# Nanobody replacements against PTS glucose transporter subunit IIA

The target was PTS glucose transporter subunit IIA from Eubacteriales, possibly a single domain of it: MFKSLKGMFGGKSEEVYTLVSPAKGKAVPLSEVNDPTFADGLLGKGAAVVPAEGKIHAPADGTVEMMFETKHAVSLKTEYGTEILVHVGLDTVNLKGKYYEAHVQAGDAVKAGDLLISFDIDQIKAEGYDVVTPVLVCNTDDYASVDAVTGNDVEPGDTIIKITK

The starting binder was a nanobody (VHH) of 118 residues: QVQLQESGGGLVQAGGSLRLSCAGSGRTSSILLMAWFRQAPGKEREFVSSINWFSGSTVYRDSVKGRFTIARDNAANAVYLQMNSLKPEDTAVYYCAADLDFSSFFYWGQGTQVTVSS

Co-folded model of the target and the binder:
Amino acid sequence: MFKSLKGMFGGKSEEVYTLVSPAKGKAVPLSEVNDPTFADGLLGKGAAVVPAEGKIHAPADGTVEMMFETKHAVSLKTEYGTEILVHVGLDTVNLKGKYYEAHVQAGDAVKAGDLLISFDIDQIKAEGYDVVTPVLVCNTDDYASVDAVTGNDVEPGDTIIKITK
Amino acid sequence: QVQLQESGGGLVQAGGSLRLSCAGSGRTSSILLMAWFRQAPGKEREFVSSINWFSGSTVYRDSVKGRFTIARDNAANAVYLQMNSLKPEDTAVYYCAADLDFSSFFYWGQGTQVTVSS
């Protein structure tokens, strides 16, 4: 039975921000990602998605802060100051941009659901790489909590992270 | 390609402070993340704090939030860990680590001992 997690409305309302899945696939906890950079929280809290399709969509409205030269990762910043990193696959920087295509560049404004990156899942797996895609809140410590919503199949637009200010 | 050198460890009374330093040399312009880990005797190495080199965002292990502060000096390619309100359970060897590309490979320093006495 769900109980409200909100504090007193009489004083202050808790602000809750949501990040939506960047990919069609399965949302899993970061702790299941086989890379300590993500699983041990070095880049903050978040979730991961095991993609079923080779498309990465914006998990929130914001501005592209960085499109990595190798196009396997992209960072965004929302108007309310959340710093998001989407990292497509593990150790995939070593592909040097092979099998990745960027659809945005640094400075671009995006809306949740906008296409950011296309990638070839089958070829990346054929080269021996895991395509699991962490989604990190890099400034996790600015917030009271960052909670993953995992265990389900997801589409772009489904909530995978809740951020409580 | 990157060499890391920690300093600043030592013996301190509970409630005291220490400041650890980690200086990087070699191919330091490629660093994207620097972090502190620690390992107490008989325990696994555990994450303490990190700083994201491209944005400046920091992350802390819950047990050190509000007591420890990580900071960077980009000109010196160095990272610092200011440790305040130290507790005996903070006793460990503290290791500096660098990650050049968010890969699973980290460069590690040699470690510096921190001992917090009751």

Residues are numbered sequentially along each chain, without an antibody numbering scheme. All structures and binding outcomes were computed, and none was measured.

The site combined target loop residues, including L42, L43, F68 and D91, with strand residues such as M66, E83, L85 and H87. In the starting model, binder L33, F37, F47, S50 and F106 surrounded target L42, while binder F102 lay against target L43, F68, L85 and H87. Binder S55 and S57 hydrogen-bonded to target E83, and framework Y60 and K65 engaged target D141.

A script chose the replacements. Each design was built on and compared with the best so far, called the reference, which was initially the starting binder.

## Design 1: S104Y and F106H

All told, the S104Y/F106H variant was predicted to bind far more weakly than the reference. In CDR3, S104 had hydrogen-bonded to target D91 through both backbone and side chain, and F106 had packed on target L42. Neither new residue held a steady contact, and binder L33 also lost its packing on L42. A polar and a hydrophobic attachment had disappeared together, and the pair was dropped.

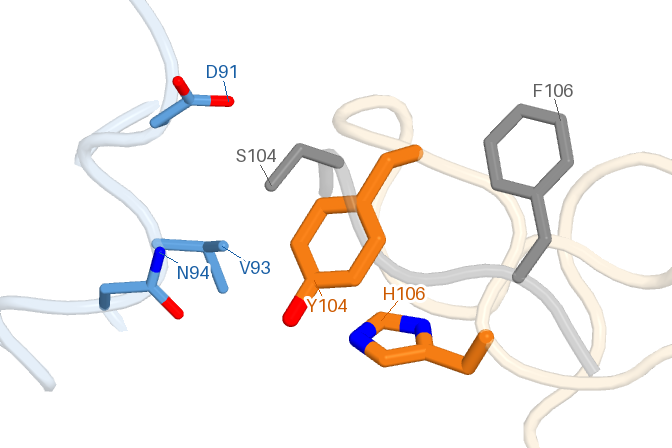
S104Y and F106H near target D91, V93 and N94, with the old binder laid onto the new pose, old side chains in gray, new ones in orange and target residues in blue. Each close-up shows one of several predicted models, with close polar atoms joined by dashes; only those that persist from model to model count as bonds in the text.

## Design 2: S104Y

With S104Y alone, the binder was expected to hold the target far more loosely. The complex could not be placed with confidence, so no new contacts could be read. Tyrosine was thus enough for a large loss without F106H, perhaps because its rigid ring could not fit while the backbone stayed bonded to target D91. The reference was unchanged.

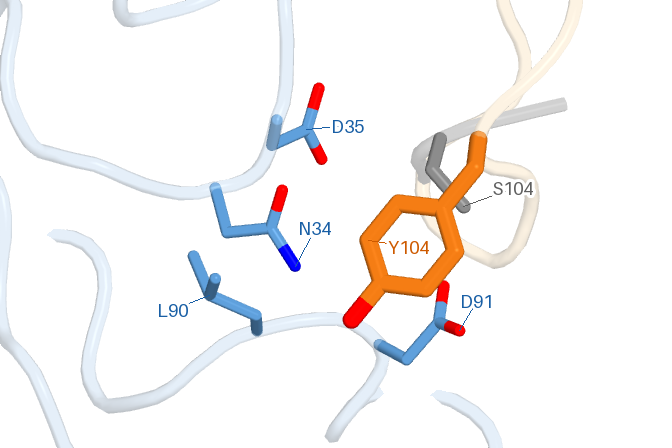
S104Y with target N34, D35, L90 and D91.

## Design 3: L32A and D101G

The binder bearing L32A and D101G outperformed the reference in the predictions. L32 in CDR1 had packed on target F68, whereas alanine made no steady contact. D101 in CDR3 had rested on target V93, whereas glycine only grazed H72, H87 and V93. Elsewhere, binder F54 gained packing on F68 and binder S57 lost contact with target N139.

Removing a carboxylate from beside a hydrophobic valine may have helped, as may the extra room around F68, but the replacements were not tested separately. Both were carried forward.

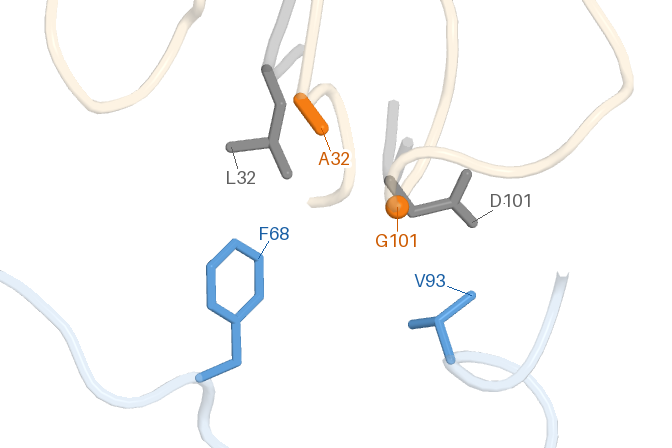
D101G and L32A with target F68 and V93.

## Design 4: N52I

Carrying N52I, the nanobody was predicted to be a stronger binder than the reference. Asparagine at this CDR2 position had scarcely reached target L43 and C138. Isoleucine packed on both, and nearby binder F54 picked up contact with target S75. A branched hydrocarbon probably suited these nonpolar neighbours better than an amide did. This design became the reference.

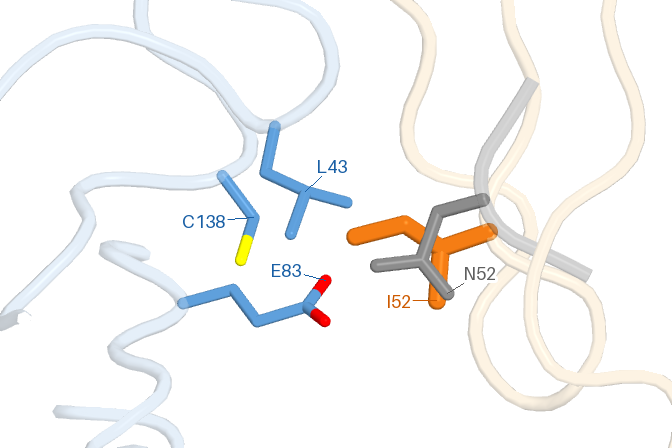
N52I with target L43, E83 and C138.

## Design 5: S30G, F54Y and S104R

Overall, the S30G/F54Y/S104R variant showed about the same computed binding as the reference. Binder position 30 made no steady contact before or after, and Y54 packed on target E65, M66, F68 and S75 just as phenylalanine had. R104 gave up serine's side-chain bond to target D91 but kept the backbone bond, packed on D91 and hydrogen-bonded to the backbone of target N34. Binder Y60 lost its backbone bond to target D141. Gains and losses may have cancelled, and the set was not retained.

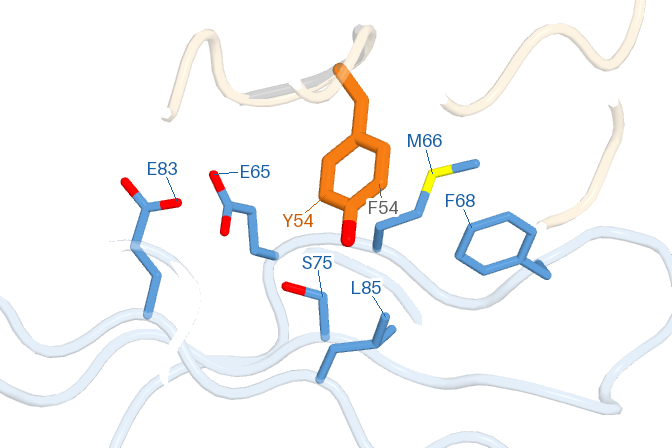
F54Y with target E65, M66, F68, S75, E83 and L85.

## Design 6: S55A

Once S55A was introduced, the modelled binder held the target more loosely. The CDR2 serine had hydrogen-bonded to target E83, which alanine merely brushed. Since only a hydroxyl had been removed, that bond was the likely source of the difference. Serine stayed.

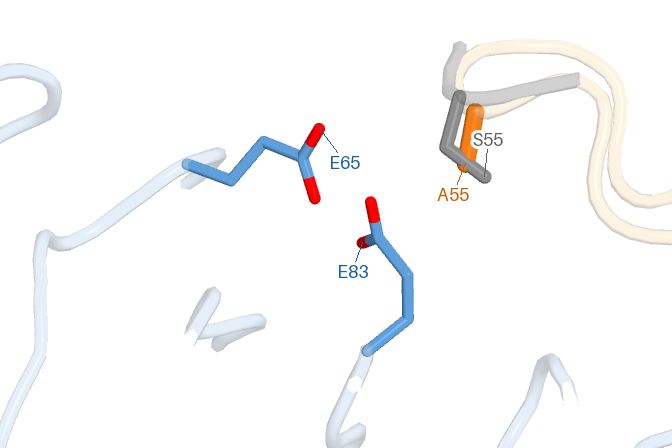
S55A with target E65 and E83.

## Design 7: D99S, S104R and F105E

The binder bearing D99S, S104R and F105E was predicted to outperform the reference. R104 again kept the backbone bond to target D91 and reached the backbone of N34, and this time it also packed against and formed salt bridges with D35 and D91. Binder position 99 lost a marginal contact with target T37, position 105 had no steady contact in either form, and binder A32 settled against target F68.

Arginine's long, flexible, positive side chain plausibly suited this acidic patch. However, it had brought no net gain in design 5, so its companions may have mattered, perhaps by shaping CDR3. All three entered the reference.

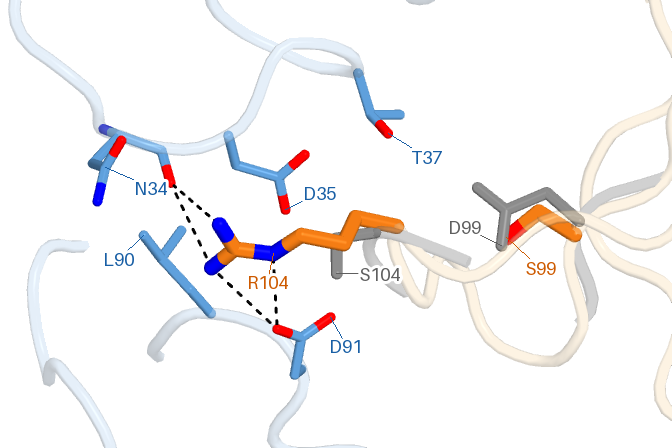
S104R and D99S with target N34, D35, T37, L90 and D91.

## Design 8: S57L and L100V

Carrying S57L and L100V, the nanobody was probably a weaker binder, according to the prediction. S57 had hydrogen-bonded to target E83 and packed on C138. Leucine packed on E83, C138 and N139 without that bond, and binder S55 lost its own bond to E83. Binder position 100 remained only loosely in touch with target V93. Hydrophobic bulk may have deprived the carboxylate of its polar partners, although L100V could also have contributed. Neither was kept.

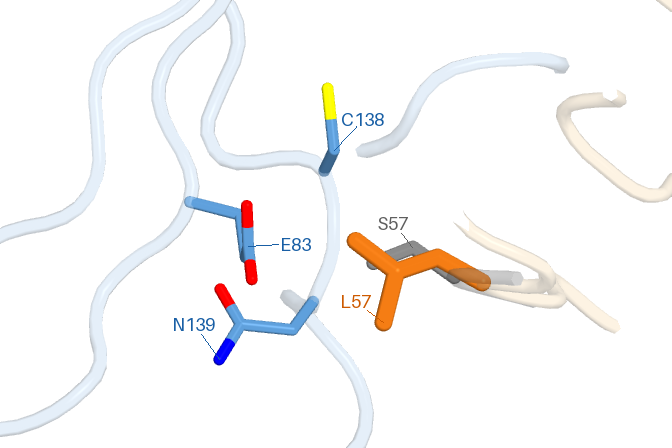
S57L with target E83, C138 and N139.

## Design 9: S57A

All told, the S57A variant was computed to bind much like the reference. Alanine lost the hydrogen bond to target E83 but still packed on C138, and the bond from binder S55 survived. The two serines were therefore unequal, with the hydroxyl at 57 apparently dispensable. This suggested that the loss in design 8 owed more to crowding or to the S55 bond. The reference kept S57.

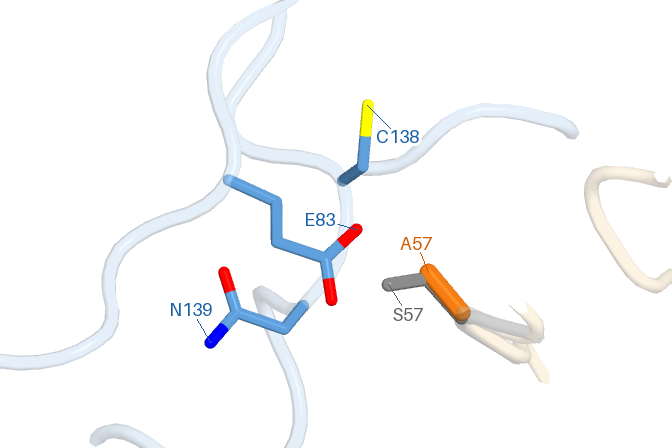
S57A with target E83, C138 and N139.

## Design 10: S103T

With S103T in place, the binder was expected to grip the target more loosely. Serine and threonine alike only skimmed target T37, D91, V93 and N94. The losses lay elsewhere: binder A32 left target F68, the backbone of binder G101 lost a hydrogen bond it had by then formed with target H72, and binder R104 lost its salt bridge to target D35. Branching next to the backbone may have shifted CDR3. The replacement was discarded.

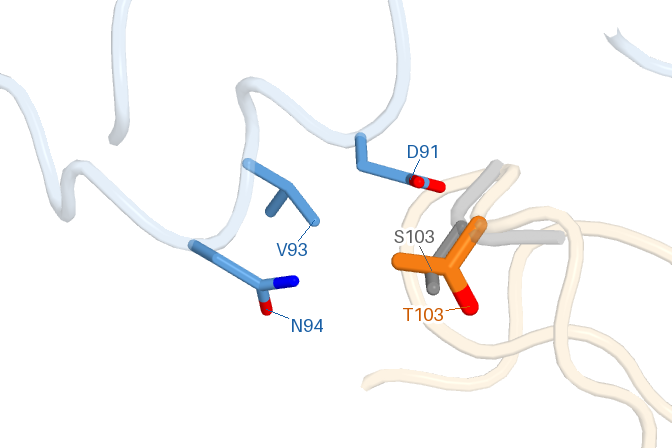
S103T with target D91, V93 and N94.

## Design 11: S57R, T58L and V59Q

The binder bearing S57R, T58L and V59Q underperformed the reference in the calculations. R57 formed salt bridges with target E83 and D142 and packed on C138 and N139, but came close to the like charge of target K77. L58 stayed peripheral, near target D141. Q59 kept valine's packing on target L42 and L43 and added a hydrogen bond to the C138 backbone, while binder F54 lost contact with target E65.

Charge repulsion, bulk at 57 or an amide beside the leucines could each have outweighed the new bonds. The set was dropped.

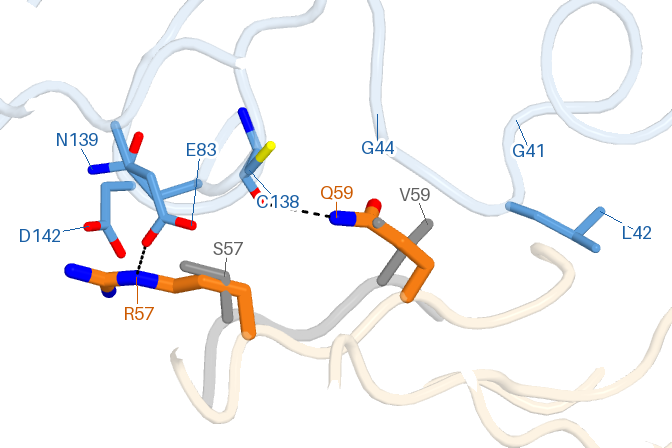
V59Q and S57R with target G41, L42, G44, E83, C138, N139 and D142.

## Design 12: L33K and S50M

Carrying L33K and S50M, the nanobody was predicted to be a far weaker binder. L33 had packed on target L42 and L43, and S50 had hydrogen-bonded to the L42 backbone. No reliable pose emerged for the variant. Lysine would have put a charge against the leucines and methionine would have replaced a small donor with bulk, so either could have been responsible. Neither was carried forward.

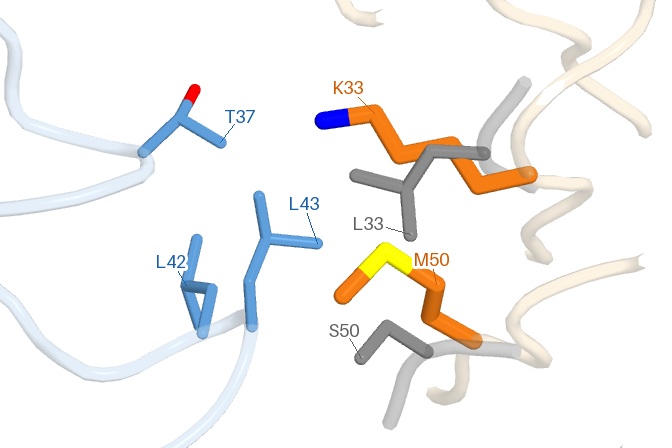
L33K and S50M with target T37, L42 and L43.

## Design 13: S103R and R104K

On balance, the S103R/R104K variant bound about as well as the reference in the prediction. R103 made only the same faint contacts as serine. K104 kept the hydrogen bonds to target N34 and D91 and packed on D35 and P36, but lacked arginine's salt bridges. Those bridges therefore seemed less essential than the backbone bond to D91, which serine, arginine and lysine all made. The reference stood.

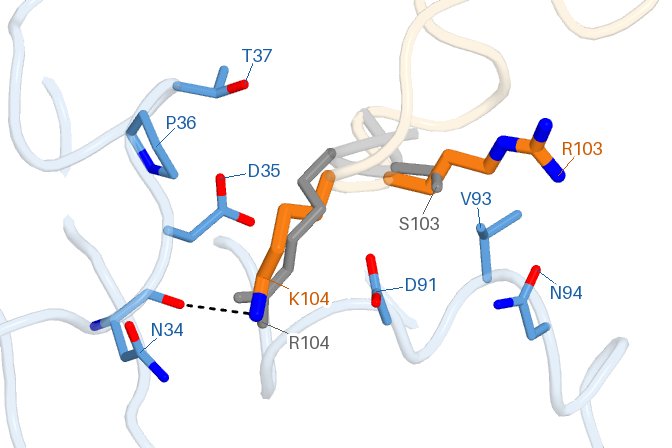
R104K and S103R with target N34, D35, P36, T37, D91, V93 and N94.

## Design 14: F54Y, G101F and S103R

Once F54Y, G101F and S103R were introduced, the binder was computed to hold the target more loosely. Y54 preserved phenylalanine's contacts, and R103 packed on target V93 and hydrogen-bonded to N94. F101 packed on target F68 and V93 but lost glycine's backbone bond to H72. The other replacements had each appeared in a neutral design, making G101F the likeliest cause, though it was not isolated. None was kept.

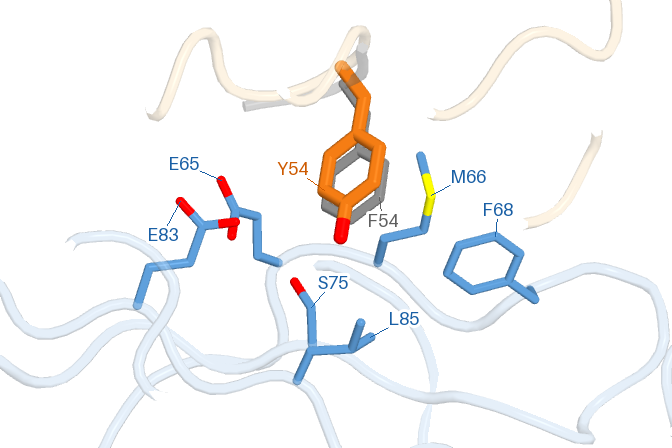
F54Y with target E65, M66, F68, S75, E83 and L85.

## Design 15: G101D and F106W

The binder bearing G101D and F106W fell short of the reference in predicted binding. The restored aspartate packed on target V93 and, like F101, lacked the backbone bond to H72. W106 kept the packing on target T37 and L42 and added a hydrogen bond to T37. Binder A32 lost target F68, and binder R104 lost its salt bridge to target D35. This fitted a preference for glycine at 101, although tryptophan may have shared responsibility. The pair was dropped.

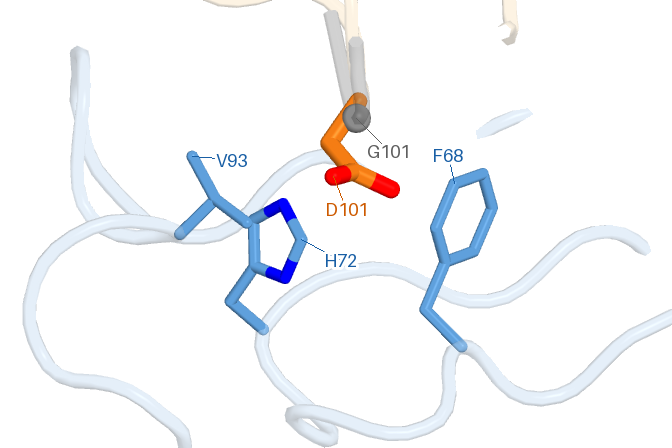
G101D with target F68, H72 and V93.

## The final design

Design 7 was the best overall, combining L32A, N52I, D99S, D101G, S104R and F105E. It was predicted to bind far better than the starting nanobody, with a confidently modelled interface.

Its sequence was: QVQLQESGGGLVQAGGSLRLSCAGSGRTSSIALMAWFRQAPGKEREFVSSIIWFSGSTVYRDSVKGRFTIARDNAANAVYLQMNSLKPEDTAVYYCAASLGFSREFYWGQGTQVTVSS

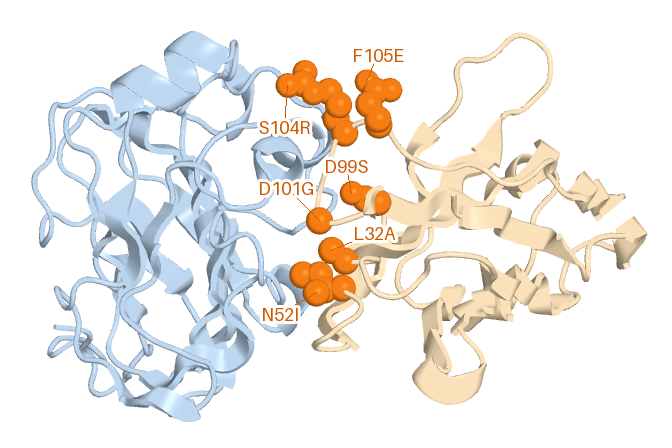
The whole final complex, with the target in pale blue, the binder in pale orange and side chains that differ from the start as orange spheres.

## What the target wanted from a binder

The predictions favored a nonpolar enclosure for target L42 and L43, supplied by binder L33, F37, F47, I52, V59, F102 and F106, with S50 bonding to the L42 backbone. Isoleucine at 52 was the only improvement isolated to a single replacement. An aromatic ring at binder 54 covered target M66 and F68, beside a small A32. Binder F37, F47, F102, Y60 and K65 were never varied, so their importance rested on modelled contacts alone.

Among the polar contacts, the predictions favored a hydroxyl at binder 55 for target E83 and a small residue at 57. In CDR3 they favored glycine at 101, with its backbone bonded to target H72, and arginine or possibly lysine at 104, facing D35 with its backbone bonded to D91.

They disfavored tyrosine at 104, threonine at 103 and alanine at 55. Less certainly, since other replacements came with them, they disfavored bulk at 57, larger side chains at 101, and added charge or bulk at 33 and 50. Extra contacts often failed to help when existing hydrogen bonds were lost along the way.